The target is UPF0201 protein DRN54_00235, from the TACK group.

Target sequence: MFSPRRVSSRTLSEEKLLVRVEAEVYPTEDPEKVLEAVRKIFPKIGLRVKWIDSSALVEGSGEGLEVLENLKRLLRERRIRAAARRILKSLIRENVLVFYLNKQAAYVGKASFTEPFVESPLPPIRVDVRAANLEEVVRWLTE

Starting binder sequence: GMNSAQAFEVLTNAAEILDENPDDEELDSLFIQLVHALQRGDRAKIEEVMRRFRELVRRDPEKYRLLAQIN

The predicted pose of the binder on its target:
């Protein structure tokens, strides 16, 4: 909890929640379909296809809790929310949180956590969340 | 190796036990180790944690029954 002095001396930018999403696009994938899969999870983040040599990357950034609202909605089951809360809390490093979502699930409008080094036919969606109080963000996301 | 669905199910079952047993420091520590090991692809640590889950099941089959369902 911030004191009134610290809140009044802080700019709104210090209280910002910043979310960045990235999804690699394999040569066998359609970049626009990968973009649409990411959009199903993060409809309020402007997304683009970026080319690096012959490789494509879907990427975008957004600010505020509103960009996470649909992800929160997709975590409907109590059992899933409880697991997500513990997973995400364990991944907080100071004011940075990075987690991964299953791309195949995203194609059908579902949010499912994954890890970058487990066996998977498609590379995952990477989510990078930065905020001053990530414990509260995770609590809100999984309540 | 463990695939994505298996890894998430293990973590989900462990989280359920921890919700019912919040003072279980051993399981809490193993949960965190598993999350980090999965994220960085540390196969040796993953295997170590899974072995220790099996030891927990052996010591208290009723309390840890959800961990046995994933073997």
């Amino acid at each position: 909890m911030f004191s009134p002095r610290r809140v009044s001396s802080r700019t709104l930018s210090e209280e910002k929640l910043l979310v960045r999403v990235e999804a690699e696009v394999y040569p066998t994938e359609d970049p626009e379909k990968v973009l649409e899969a990411v959009r199903k999870i993060f409809p309020k983040i402007g997304l683009r296809v970026k080319w690096i040599d012959s490789s494509a990357l879907v990427e975008g950034s957004g600010e505020g809790l509103e960009v996470l609202e649909n992800l929160k909605r997709l975590l409907r089951e109590r059992r899933i929310r409880a697991a997500a809360r513990r997973i995400l809390k364990s991944l907080i490093r100071e004011n940075v949180l990075v987690f991964y979502l299953n791309k195949q699930a995203a194609y059908v409008g579902k949010a499912s956590f994954t890890e970058p080094f487990v066996e998977s036919p498609l590379p995952p969606i990477r989510v990078d969340v930065r905020a001053a109080n990530l414990e509260e963000v995770v609590r809100w996301l999984t309540e | 190796g463990m695939n994505s669905a298996q890894a998430f199910e293990v973590l989900t079952n462990a989280a359920e036990i921890l919700d019912e047993n919040p003072d279980d420091e051993e399981l809490d520590s193993l949960f965190i180790q598993l999350v980090h090991a999965l994220q960085r692809g540390d196969r040796a640590k993953i295997e170590e944690v899974m072995r220790r889950f099996r030891e927990l099941v052996r010591r208290d089959p009723e309390k840890y029954r959800l961990l046995a369902q994933i073997n």

All structures and binding changes described here are computed predictions, not laboratory measurements.

If the binder mutations Leu11→Lys + Asn13→Arg are made, binding is predicted to be far poorer than for the starting design, the first incumbent. Leu11 rests against target Ile87, and Asn13 hydrogen-bonds to target Arg79. The variant cannot be placed reliably, perhaps because it brings positive charges to both a hydrocarbon side chain and an arginine.

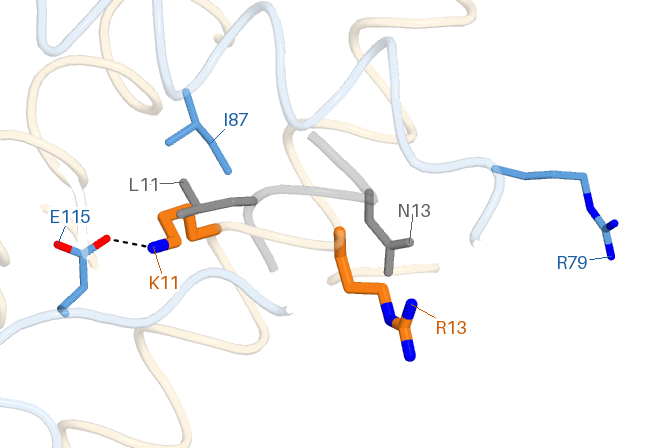
Leu11→Lys + Asn13→Arg near target Arg79, Ile87 and Glu115, with old side chains gray, new ones orange and target residues blue. Only one of the repeated predictions is pictured each time, with dashes for its possible hydrogen bonds; a bond that most other predictions lack is treated as absent in the text.

The predicted outcome for Leu18→Trp + Arg40→Ile, against the incumbent, is a large loss. Leu18 lies against target Arg86, while Arg40 only grazes target Phe117. No dependable complex emerges; the bulky indole may not fit beside the arginine.

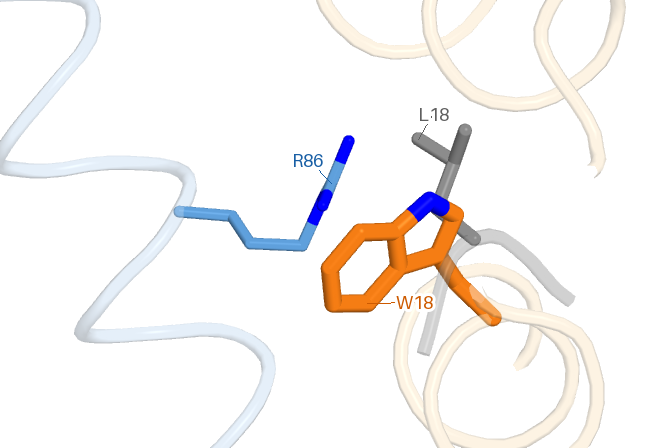
Leu18→Trp beside target Arg86.

Should the binder carry Glu9→Leu + Ala15→Glu, its affinity is expected to fall sharply. Glu9 has no steady partner on the target, whereas Ala15 meets target Ala83. The new binding mode is uncertain, but two facing alanines probably leave little room for a carboxylate.

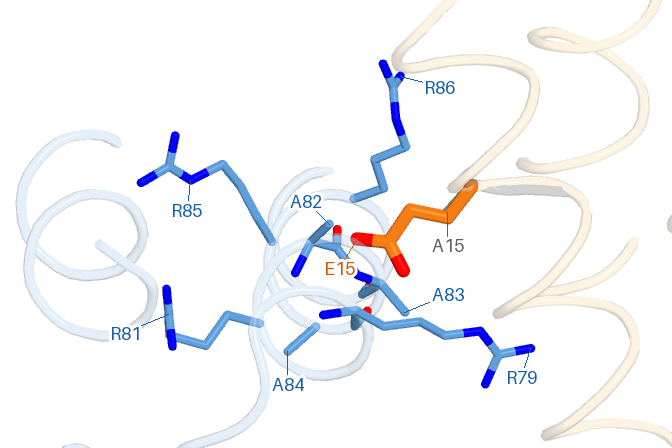
Ala15→Glu laid onto the incumbent's pose, near target Ala82, Ala83 and Arg86.

Grafting Glu16→Arg + Val35→Ile onto the incumbent greatly loosens its modelled grip, leaving no trustworthy pose. The charge reversal removes the acid that pairs with target Arg79. Isoleucine may also crowd valine's site against target Ile87 and Leu91, though the two effects cannot be separated.

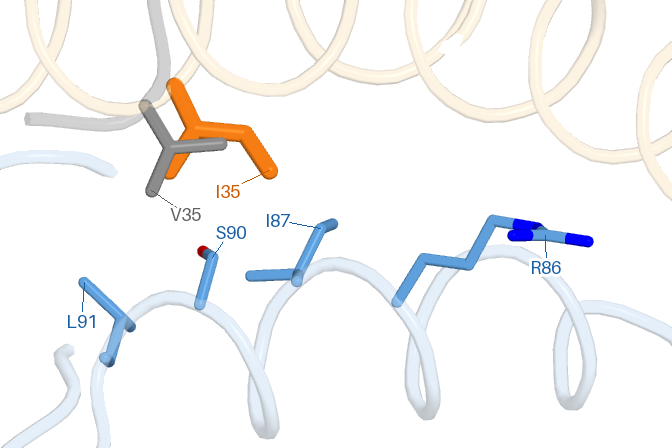
Val35→Ile near target Ile87, Ser90 and Leu91.

With Phe8→Val + Gln39→Val, predicted binding is much poorer. Phe8 spans target Ile80, Ile87 and Phe113, but valine scarcely reaches the last of these. Val39 cannot reproduce glutamine's hydrogen bond to the backbone of target Val98, and binder Thr12 and Asn13 also lose hold of target Arg79.

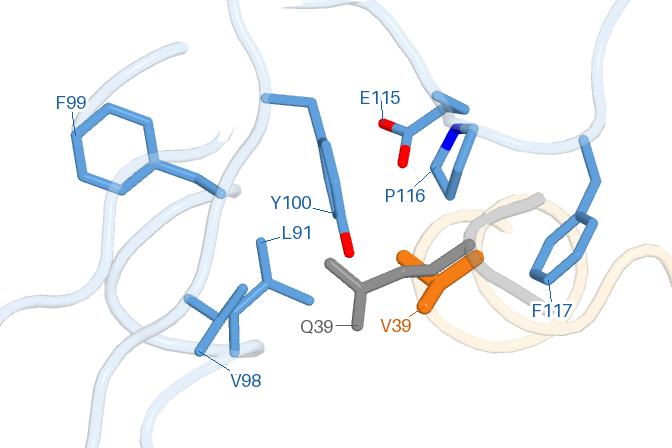
Gln39→Val near target Leu91, Val98, Tyr100 and Pro116.

For Asn13→Glu + Leu18→Asp, the computed outcome is a heavy loss. The original residues touch target Arg79 and Arg86, respectively, yet offering acids to these arginines yields no reliable complex. Leucine's nonpolar contact may be worth more here than an opposite charge.

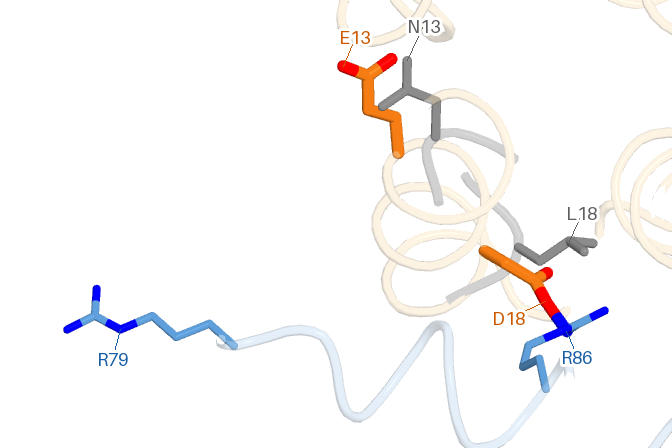
Asn13→Glu + Leu18→Asp with target Arg79 and Arg86.

Should the binder carry Phe8→Met + Thr12→Glu, its predicted affinity holds roughly steady, so the incumbent stays. Methionine keeps the contacts with target Ile87 and Phe113 but not Ile80, while Glu12 keeps target Ala83 and gives up Arg79. A long hydrophobic side chain seems a passable substitute for the ring, at least in this pairing.

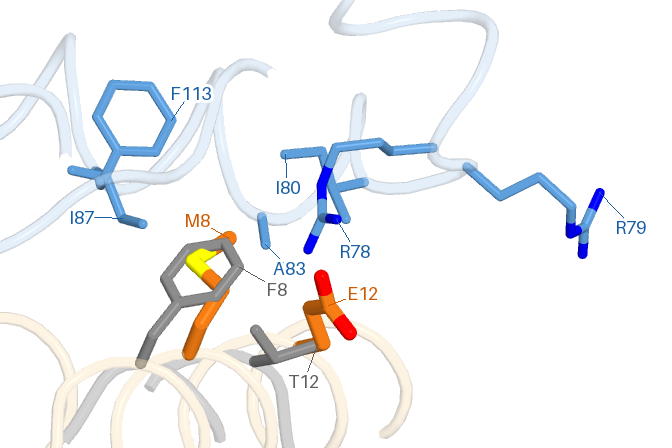
Phe8→Met + Thr12→Glu near target Ile80, Ala83, Ile87 and Phe113.

Adding Leu11→Met + Phe31→Glu to the incumbent severely weakens its predicted hold. Both original residues touch target Ile87, and Phe31 also covers target Arg86. The variant's placement is unresolved, but burying a charge where the ring sits would plausibly be costly.

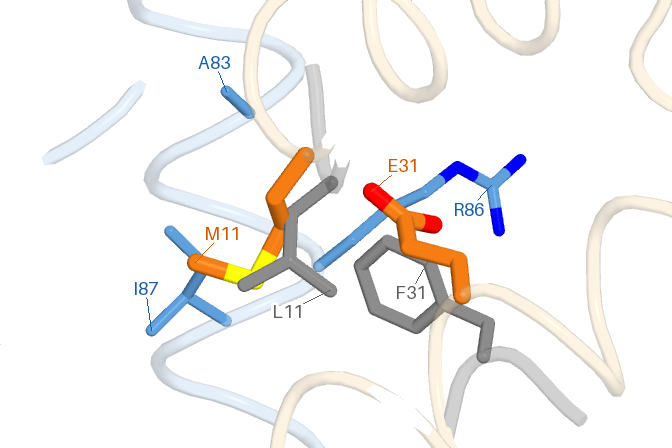
Leu11→Met + Phe31→Glu near target Ala83, Arg86 and Ile87.

If Phe8→Tyr + Val35→His is introduced, binding is expected to be far poorer. Phe8 and Val35 both meet target Ile87, within a hydrophobic patch that includes Leu91 and Phe113. No convincing pose results, possibly because both mutations bring polar groups to that surface.

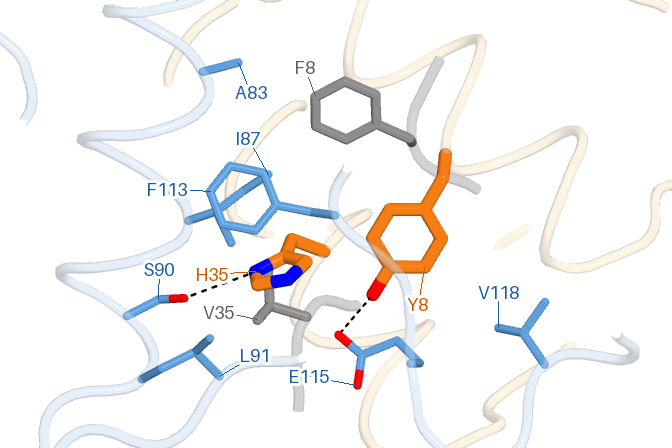
Phe8→Tyr + Val35→His near target Ile87, Leu91 and Phe113.

The predicted outcome for Ala7→Tyr + Ile32→Ser is a gain, and this design becomes the incumbent. Tyrosine settles against target Val118, which alanine hardly reaches, while Ser32 retains little of isoleucine's contact with target Ser90. The added packing may outweigh the loss, although neither mutation is tested alone.

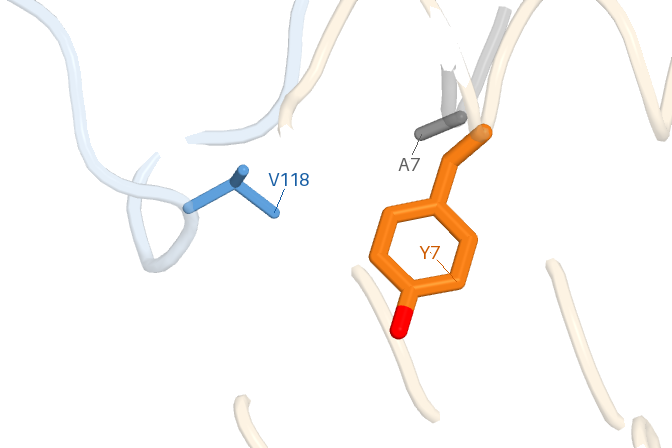
Ala7→Tyr beside target Val118.

Should this new incumbent carry Ser4→Val + Tyr7→His, its modelled affinity falls. Val4 touches target Thr114 and Glu115 but lacks the hydroxyl for serine's hydrogen bond to the threonine. His7 only brushes target Glu115, and both positions lose their packing with target Val118, which may add to the cost.

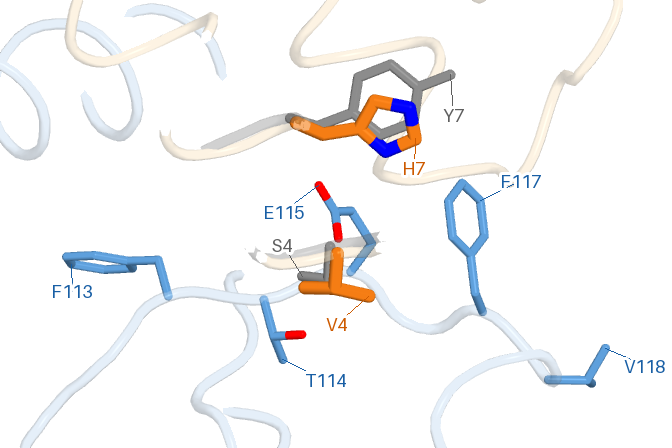
Ser4→Val + Tyr7→His near target Thr114, Glu115 and Val118.

Grafting Tyr7→Gln + Asn13→His onto the incumbent loosens its computed grip drastically. Position 7 loses target Val118, and position 13 its hydrogen bond to target Arg79. Binder Ser4 also loses its bond to target Thr114, and binder Thr12 leaves target Arg79 and Ala83, suggesting that the first helix sits less snugly.

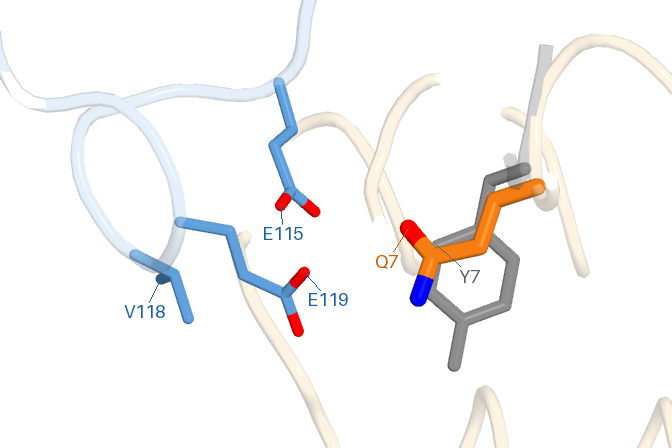
Tyr7→Gln near target Glu115, Val118 and Glu119.

If Thr12→Glu + Asp19→Glu is made, binding is predicted to be better, and both mutations are carried forward. Glu12 trades threonine's contact with target Arg79 for a salt bridge to Arg78 and packing against Ile80, while keeping Ala83. Glu19 preserves the salt bridge to target Arg86 and also reaches Ala82. Glutamate's length seems to allow charge pairing and packing together, although Glu12 forms no such bridge in the earlier design with Met8.

Nearby contacts shift as well. Binder Phe8 exchanges target Ile80 for Thr114, and binder Ala15 gains target Ala82, while binder Tyr7 and Asn13 release target Val118 and Arg79, respectively.

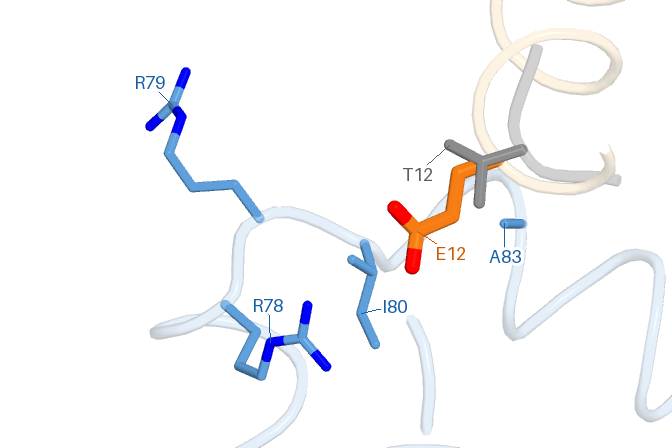
Thr12→Glu among target Arg78, Arg79, Ile80 and Ala83.

Against this incumbent, the computed outcome for Ser4→Asn + Phe8→Thr is a large loss. Ser4 now hydrogen-bonds to target Glu115; asparagine bonds to that residue's backbone and to target Thr114. Thr8, however, merely skims target Phe113, where the ring covers Ile87, Phe113 and Thr114, making lost packing the likelier cause. Binder Ala15 also slips off target Ala82.

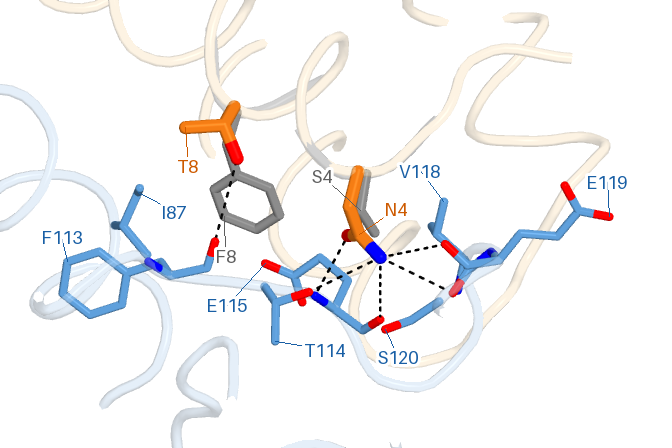
Ser4→Asn + Phe8→Thr near target Ile87, Phe113, Thr114 and Glu115.

Should the binder carry Ser32→Ile + Gln39→Met, its affinity is expected to rise, making this design the incumbent. Ile32 regains target Ser90, although binder His36 stops packing there. Methionine forfeits glutamine's hydrogen bond to the backbone of target Val98, but keeps Leu91 and Tyr100 and adds Pro116. More nonpolar contact, at either position or both, probably explains the gain.

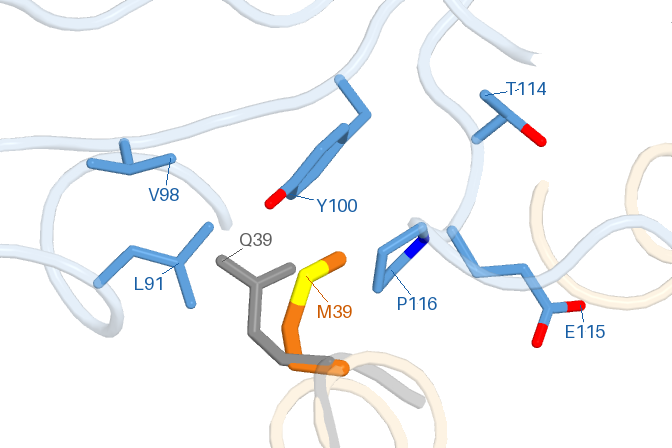
Gln39→Met near target Leu91, Val98, Tyr100 and Pro116.

Placing Glu12→Asp + Phe31→Leu on the incumbent greatly weakens its predicted grip, and the pose becomes uncertain. Aspartate may be too short to pair with target Arg78 while touching Ile80 and Ala83, and leucine may cover target Arg86 and Ile87 less fully than phenylalanine.

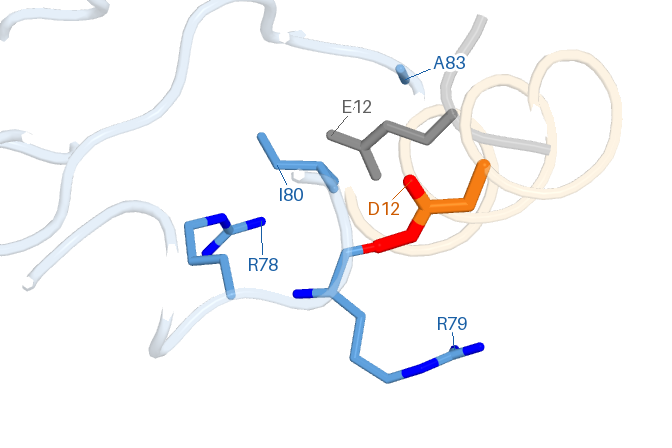
Glu12→Asp among target Arg78, Arg79, Ile80 and Ala83.

The best design of the series carries Ala7→Tyr + Thr12→Glu + Asp19→Glu + Gln39→Met, with position 32 back at isoleucine. It is predicted to bind far better than the starting design, through a confidently modelled interface.

Its sequence: GMNSAQYFEVLENAAEILEENPDDEELDSLFIQLVHALMRGDRAKIEEVMRRFRELVRRDPEKYRLLAQIN

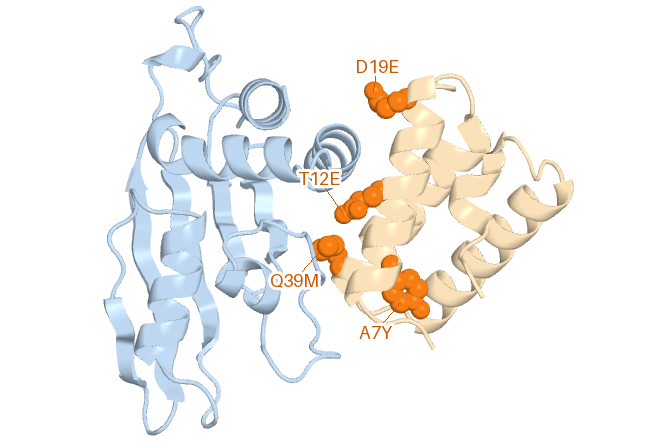
The whole final complex, with the target pale blue, the binder pale orange and side chains that differ from the start as orange spheres.

Against this target, the predictions favor a hydrophobic center. Binder Phe8, Phe31 and Val35 surround target Ile87, binder Ile32 meets target Ser90, and binder Met39 extends the packing over target Leu91, Tyr100 and Pro116. A small Ala15 suits the approach to target Ala82 and Ala83, and a nonpolar Leu18 lies along target Arg86. Around that center they favor acids, with Glu12 paired to target Arg78, and binder Glu19 and Asp28 to target Arg86. Binder Ser4 adds hydrogen bonds to the target's Glu115 loop, and binder His36 one to the backbone of target Ser90. They also favor keeping binder Tyr7, although the final contacts do not explain why.

The predictions argue against small side chains at binder position 8, charged or polar groups at 11, 15, 31 and 35, a bulky or acidic residue at 18, charge reversal at 16, and shortening 12 and 31 together. Because the mutations come in pairs, each caution about a single position remains an inference.